# Side-chain swaps in a minibinder against a Megasphaera outer membrane protein

The surface covered by the binder was a long helical stretch of an outer membrane protein from Megasphaera, with nonpolar side chains interspersed among polar and charged ones. The 77-residue minibinder lay along it mainly through its second helix. All structures were computed, and every effect on binding is a prediction drawn from them, not a measurement.

Target sequence: MKLKKQLASLAVMGMMSLVAASSAFASGVGYVNFDTLVQSHKDFPKVSAQMQAAVKDANEQFAKKAPKMKTDQERQNLGRELAQNLSKLENKLIVPIEKDVVSKVDQVRKDKGLDCIVAQGAIISGNENATDETEAVKALLK

Starting binder sequence: STEEARRVLEELKELKEEVERAVRKGAGPLARIRFLIKAVGLYWPVYVVVDGEEDEELKRKLREELEKIFKLIEKLR

Structure prediction before any mutation:
Amino acid sequence: MKLKKQLASLAVMGMMSLVAASSAFASGVGYVNFDTLVQSHKDFPKVSAQMQAAVKDANEQFAKKAPKMKTDQERQNLGRELAQNLSKLENKLIVPIEKDVVSKVDQVRKDKGLDCIVAQGAIISGNENATDETEAVKALLK
Amino acid sequence: STEEARRVLEELKELKEEVERAVRKGAGPLARIRFLIKAVGLYWPVYVVVDGEEDEELKRKLREELEKIFKLIEKLR
Repeated sequence: MKLKKQLASLAVMGMMSLVAASSAFASGVGYVNFDTLVQSHKDFPKVSAQMQAAVKDANEQFAKKAPKMKTDQERQNLGRELAQNLSKLENKLIVPIEKDVVSKVDQVRKDKGLDCIVAQGAIISGNENATDETEAVKALLK
Repeated sequence: STEEARRVLEELKELKEEVERAVRKGAGPLARIRFLIKAVGLYWPVYVVVDGEEDEELKRKLREELEKIFKLIEKLR
């Protein structure tokens, strides 16, 4: 599965790392658990339900159509198409949530005068100097 | 083919290990969605290879690994 949502999210957060801190001579680095923030977003429960329903529908379509096909190649093509459609739907539904989370992370960064906020676990050295901003951002996602 | 069936079995084992790690780390609903999509993507190849495979032990392993994966995914909050 492509990690387009993670790539987009990590690329933006990575650009906000210490390397990309062009606007600030402010001191400080924060970090967040990005997946926790996505899961805390007000729209996430609805998107989660939509994805589960879409997976169920895809399974039902496969179960109905696959026995009627003449070749295993046709069945594999059907499965591949259904999987691609699920991945496209995930991207369509999750990306807006991720963008809103990034916006709120950036708001916390600015409000606290931080140089950057990175993904939790991204700091190889010096993590003791960084602040966990997950709860601060989570408060904005209510 | 038997070659495809064995390849799918290895993919199932790899996915199972990923889900096991996620369960141990307490991963949440976002991980559940991601793993569910991956698991159904393998369910369909399993259906195809099992239908054409004569090795009953290999068919049993394929079904069992897939069932274990869905049970593990249910543990994700």

Each round applied a set of swaps to the parent, meaning the best design up to that point. Residues belong to the binder unless assigned to the target.

## Round 1. W44F and D51R

Both swaps fell in helix 2. W44 had rested against target A58, F62, G79, L82 and A83 and hydrogen-bonded to target N59, while D51 had no steady partner. For the W44F/D51R variant, the predicted strength of binding grew greatly, and it became the parent.

F44 kept the nonpolar contacts except target A83 and gave up the hydrogen bond. R51 formed a salt bridge with target D72 and lay against target R75 despite their like charges, and Y47 reached target A66. The new ion pair, a better fit of the smaller ring, or both could account for the gain.

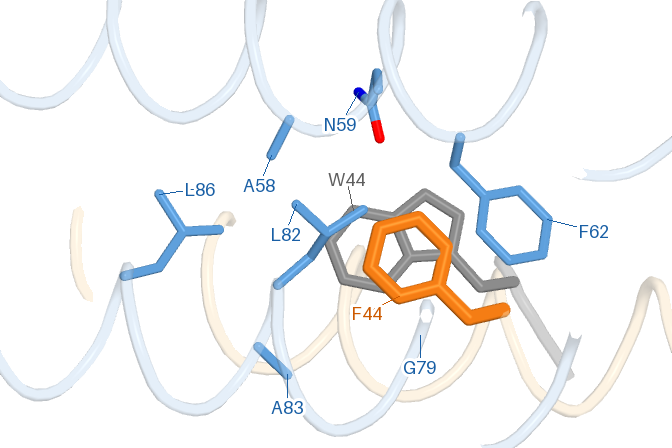
W44F beside target A58, N59, F62, G79 and L82, with the old side chain gray, the new one orange and target residues blue. Throughout, dashed lines are the polar contacts of just the one model drawn; the text counts only contacts that most of the models share.

## Round 2. A31Y and L36F

A31Y and L36F enlarged two helix 2 residues: A31 had grazed target Q39, and L36 had leaned on target V55. The predicted consequence for complex formation was a large loss, and the parent stood.

Y31 met target D35 and F36 stayed on target V55, but I37 lost target L86. The added bulk may have kept the helix from seating closely.

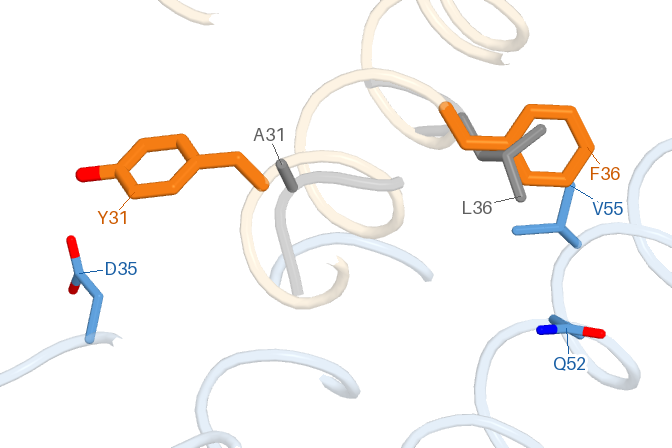
L36F and A31Y with target D35, Q52 and V55.

## Round 3. L30K and R51A

L30K and R51A altered opposite ends of helix 2. L30 had nestled among target D35, V38, Q39 and F44, with a backbone hydrogen bond to that glutamine, and R51 had paired with target D72. These swaps left a far weaker predicted binder and were dropped.

The variant could not be placed reliably on the target, so its contacts were unknown. Putting a charge in a largely nonpolar site while removing a salt bridge plausibly loosened both ends.

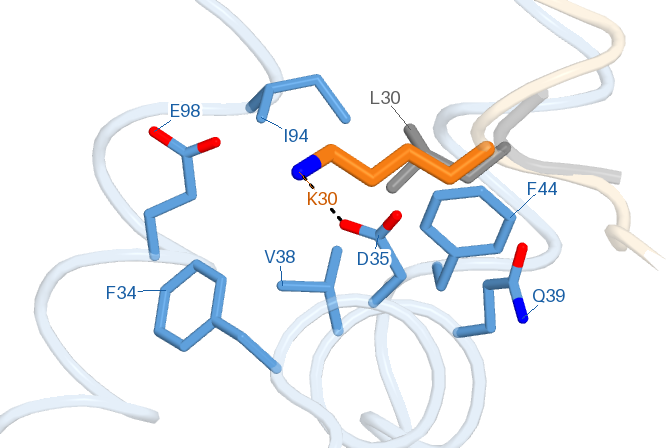
L30K with target D35, V38, Q39, F44 and I94.

## Round 4. G28D, R32L and R34M

G28D changed the loop before helix 2, and R32L and R34M the helix itself. G28 and R32 had only brushed target Q39 and Q52, respectively, whereas R34 had formed salt bridges with target D35, E90 and E98. Predicted binding by this variant trailed far behind that of the parent, which was retained.

No trustworthy bound arrangement emerged. Methionine cannot pair with carboxylates, and D28 added negative charge near the same acidic patch, so an electrostatic mismatch was a likely cause.

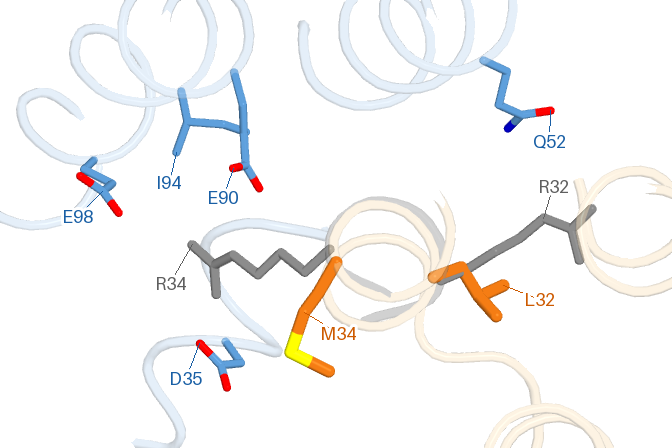
R34M and R32L with target D35, Q52, E90 and E98.

## Round 5. Y47W and R51L

Y47W and R51L lay late in helix 2, where Y47 had contacted target F62 and A66, and R51 target D72 and R75. Set against the parent, the variant was predicted to bind more weakly and was not kept.

W47 extended its reach to target P67 and R75. L51 still touched target R75 but could not pair with target D72. The broader aromatic contact apparently did not make up for the missing salt bridge.

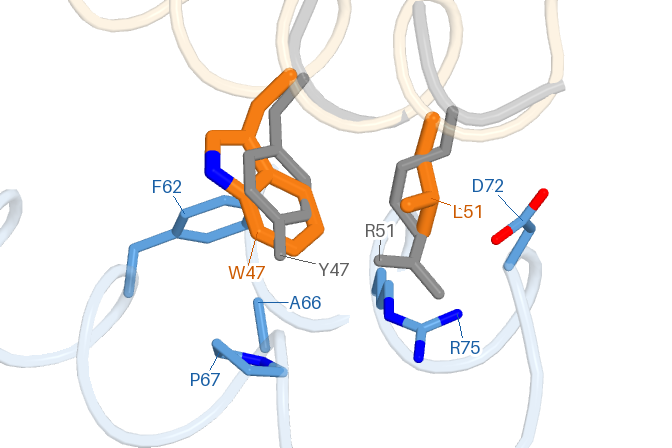
Y47W and R51L with target F62, A66, P67, D72 and R75.

## Round 6. R32F, I37V and G52S

R32F, I37V and G52S were all in helix 2. R32 had skimmed target Q52, I37 had touched target M51, L86 and E90, and G52 had made no lasting contact. For this variant, the computed strength of binding grew, and all three swaps passed into the new parent.

F32 settled against target Q52, V37 kept only target L86, and S52 lightly met target D72. Elsewhere, R77 gained a hydrogen bond to target Q52, and I33 lost target F44. Closer engagement of target Q52 may have outweighed the lost packing, although no swap was tested alone.

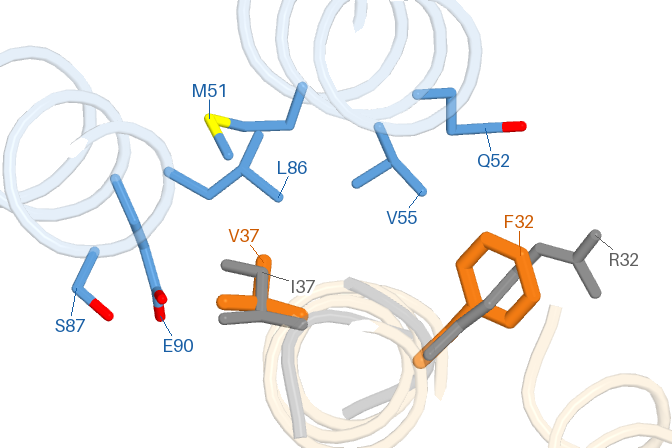
I37V and R32F with target M51, Q52, L86 and E90.

## Round 7. G41D, V48F and R51K

This round combined G41D, V48F and R51K in helix 2. G41 had sat just within reach of target A83, V48 against target D72, R75 and Q76, and R51 in its salt bridge. The modeled effect on complex formation was a large loss, so the parent stayed.

F48 retained only target D72, and K51 lay near the positive target R75 with no compensating ion pair. D41 remained marginally against target A83, a poor partner for a carboxylate. V40 gained target L86, but E4 lost its hydrogen bond to target Q76. Crowding and unpaired charge probably both contributed.

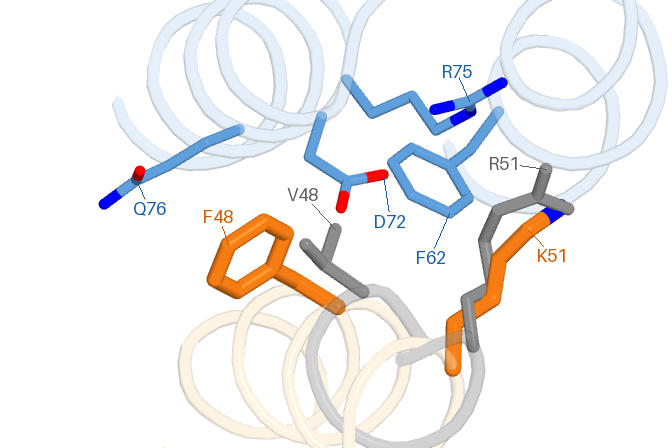
V48F and R51K with target F62, D72, R75 and Q76.

## Round 8. F32W and I33E

F32W and I33E changed neighbors early in helix 2. F32 had covered target Q52, and I33 had fitted against target S48, M51 and Q52. The swaps made the design a weaker binder in the prediction, and neither was kept.

W32 preserved the contact of the old ring. E33 touched target M51 and came close to target E90, suggesting repulsion between the acids as the likelier cost.

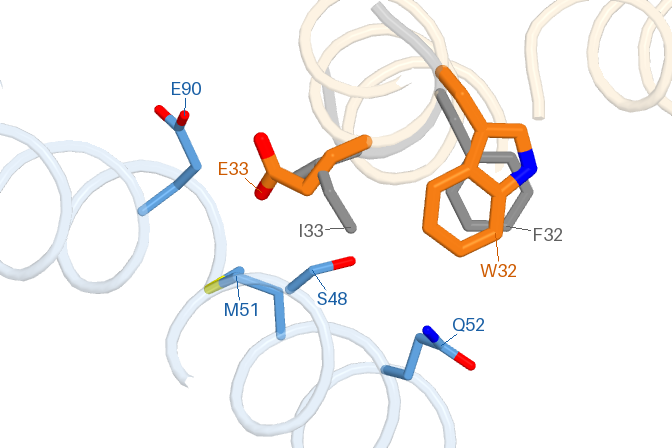
I33E and F32W with target S48, M51, Q52 and E90.

## Round 9. I33S and R77L

I33S shortened the side chain lying on target S48, M51 and Q52, and R77L replaced the C-terminal residue that had hydrogen-bonded to target Q52. Expected binding fell far short of that of the parent, which remained in place.

S33 traded its packing for a hydrogen bond to target E90, and L77 found no stable partner. The new polar contact seemed a poor substitute for the nonpolar surface and terminal hydrogen bond that were removed.

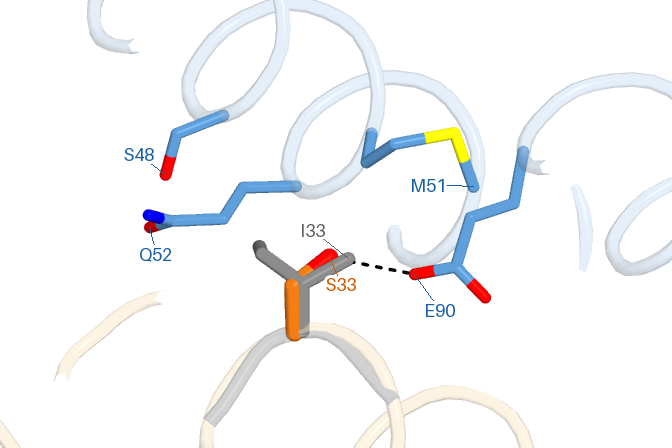
I33S with target S48, M51, Q52 and E90.

## Round 10. E17A and E18R

E17A and E18R replaced helix 1 glutamates that had no persistent contact with the target. Variant and parent were predicted to bind about equally, and the parent was kept.

Neither A17 nor R18 engaged the target, which suggested that charge mattered little at these positions away from the interface.

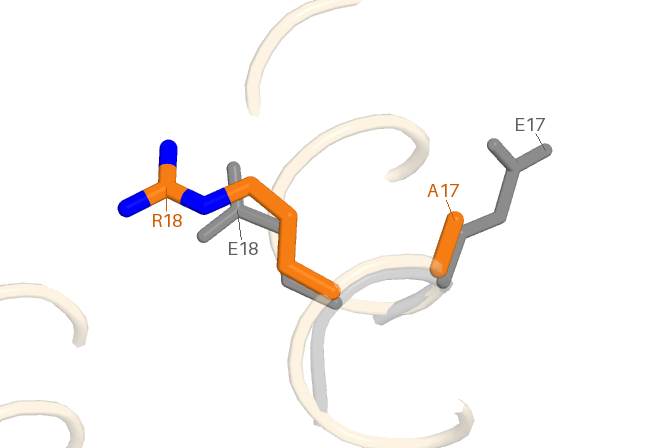
E17A and E18R, with no target residue near enough to be drawn.

## Round 11. L30S, Y47R and R51Y

L30S, Y47R and R51Y spanned helix 2. L30 had occupied the site around target V38 and F44, Y47 had rested on target F62 and A66, and R51 had paired with target D72. For this variant, the predicted strength of binding shrank sharply, and the swaps were discarded.

S30 still touched target V38 and F44 and hydrogen-bonded to target Q39 and the backbone of target D35. R47 kept only target F62, Y51 had no steady contact, and R34 lost target E98. Fresh contacts elsewhere, including a hydrogen bond from Y43 to target N59, apparently could not offset the lost salt bridges and leucine bulk.

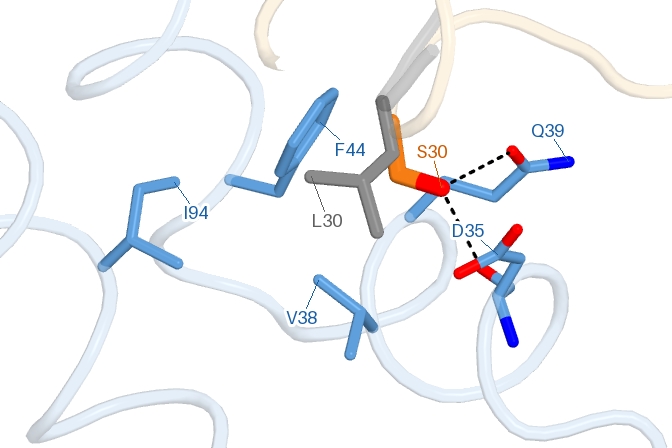
L30S with target D35, V38, Q39 and F44.

## Round 12. G28N, L30R and V48H

G28N, L30R and V48H came next. G28 had lightly touched target Q39, L30 had lain among target D35, V38, Q39 and F44, and V48 had met target D72, R75 and Q76. The computed consequence for complex formation was a loss, leaving the parent unchanged.

N28 hydrogen-bonded to target D35 and Q39, R30 paired with target E90 and E98, and H48 hydrogen-bonded to target Q76. However, the salt bridges from R34 to target E98 and from R51 to target D72 disappeared. The new polar contacts may have displaced existing ones while adding the cost of shedding water.

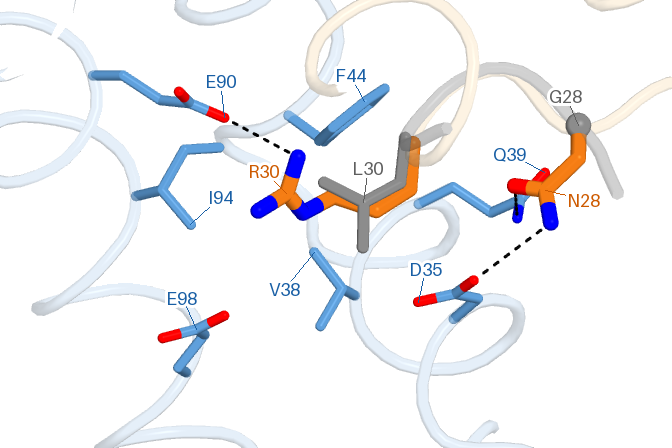
L30R and G28N with target D35, Q39, F44, E90 and E98.

## Round 13. I33V and Y47A

I33V and Y47A trimmed two interface side chains. I33 had contacted target S48, M51 and Q52, and Y47 target F62 and A66. The swaps left the design an about equally good predicted binder, and they were not carried forward.

V33 held target S48 and M51, and A47 still reached target F62. L36 picked up target Q52 and V48 picked up target F62, although L30 lost its packing against target Q39. Neighboring residues seemed to compensate for the smaller nonpolar side chains.

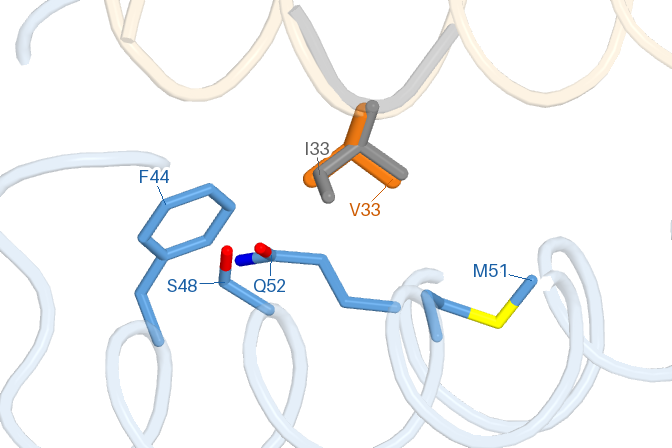
I33V with target F44, S48, M51 and Q52.

## Round 14. V48L and R77N

V48L lengthened the side chain set against target D72, R75 and Q76, and R77N shortened the one bonded to target Q52. Modeled binding by the variant trailed that of the parent, which was retained.

L48 lost target D72, N77 scarcely reached target Q52, and E4 no longer hydrogen-bonded to target Q76. Leucine may have fitted less neatly than valine, and asparagine was probably too short to stand in for arginine.

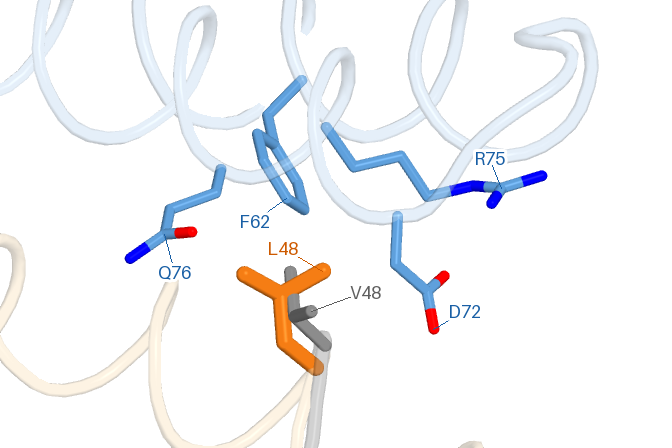
V48L with target F62, D72, R75 and Q76.

## Round 15. E4Q, I33E and V48A

E4Q in helix 1 accompanied I33E and V48A. E4 had hydrogen-bonded to target Q76, I33 had lain on target S48, M51 and Q52, and V48 on target D72, R75 and Q76. Compared with the parent, the variant was expected to bind far more weakly and was set aside.

Q4 kept the hydrogen bond, but E33 and A48 made only glancing contacts. S52 gained a hydrogen bond to target D72 as R51 lost its salt bridge there, while F32 left target Q52 and Y47 left target A66. Thinner packing at two separate sites likely loosened the helix.

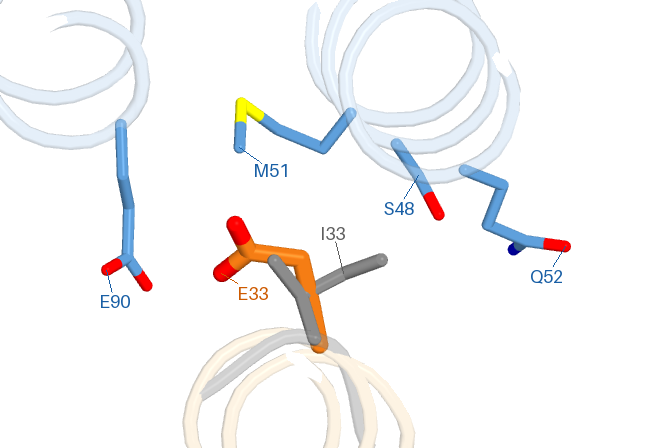
I33E with target S48, M51, Q52 and E90.

## Round 16. F32Y, R34L and F44I

The swaps were F32Y, R34L and F44I. F32 had touched target Q52, R34 had paired with target D35, E90 and E98, and binder F44 had sat among target A58, F62, G79 and L82. The predicted strength of binding shrank greatly, and the parent stood.

Y32 stayed on target Q52. L34 touched target E90 but formed no salt bridges, and I44 retained only target F62 and G79. V40 also shifted from target V55 to target L86. Lost charge pairing and an underfilled nonpolar site were both plausible causes.

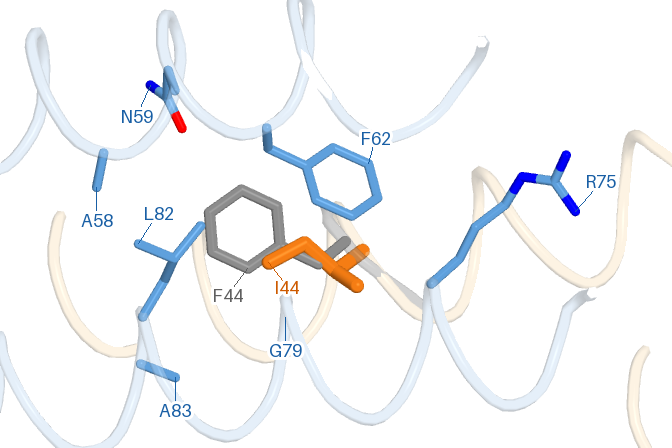
F44I with target A58, F62, G79 and L82.

## Round 17. L30M and L36R

L30M and L36R replaced two leucines, the first lodged among target D35, V38, Q39 and F44 and the second against target V55. The predicted result for complex formation was a loss, and neither swap was adopted.

M30 kept the leucine's contacts and added target I94, whereas R36 hardly met target V55. I33 regained target F44, and R34 lost target E98. Placing a charge opposite valine was the more obvious liability, though a cost from methionine could not be excluded.

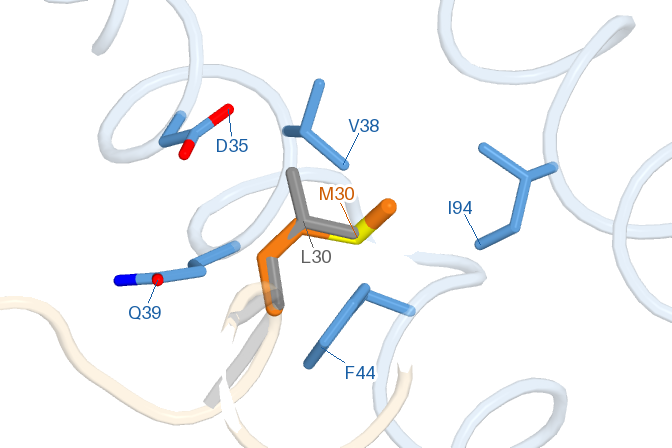
L30M with target D35, V38, Q39, F44 and I94.

## The best design and what the target favored

The best design was that of round 6, carrying R32F, I37V, W44F, D51R and G52S. It was predicted to bind far better than the starting design, and its interface was modeled with confidence.

Final binder sequence: STEEARRVLEELKELKEEVERAVRKGAGPLAFIRFLVKAVGLYFPVYVVVRSEEDEELKRKLREELEKIFKLIEKLR

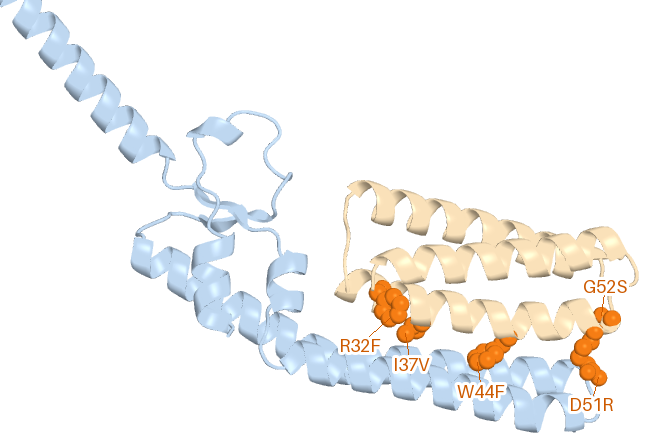
The whole final complex, with the target pale blue, the binder pale orange and side chains that differ from the start as orange spheres.

Because swaps always came in groups, preferences at single positions remained inferences. The predictions favored a nonpolar stripe along binder helix 2. It began with P29 and L30 against target Q39 and F44, continued with isoleucine or valine at 33 beside target M51, and placed L36 and V40 on target V55 and V37 on target L86. It ended with phenylalanine at 44 among target A58, F62, G79 and L82, and a compact valine at 48 against target D72, R75 and Q76.

Around that stripe, the predictions favored arginine at 34 facing target D35, E90 and E98, and arginine at 51 facing target D72. Binder F32 and R77 shared target Q52, and E4 hydrogen-bonded to target Q76. Positions 17 and 18 tolerated changes of charge, and position 47 tolerated alanine alongside I33V.

The predictions disfavored designs with charged or small polar residues at 30 or 33, phenylalanine or arginine at 36, larger or smaller side chains at 48, or a replacement for arginine at 34, 51 or 77. Added hydrogen bonds did not improve predicted binding when they came at the expense of the nonpolar stripe or its flanking salt bridges.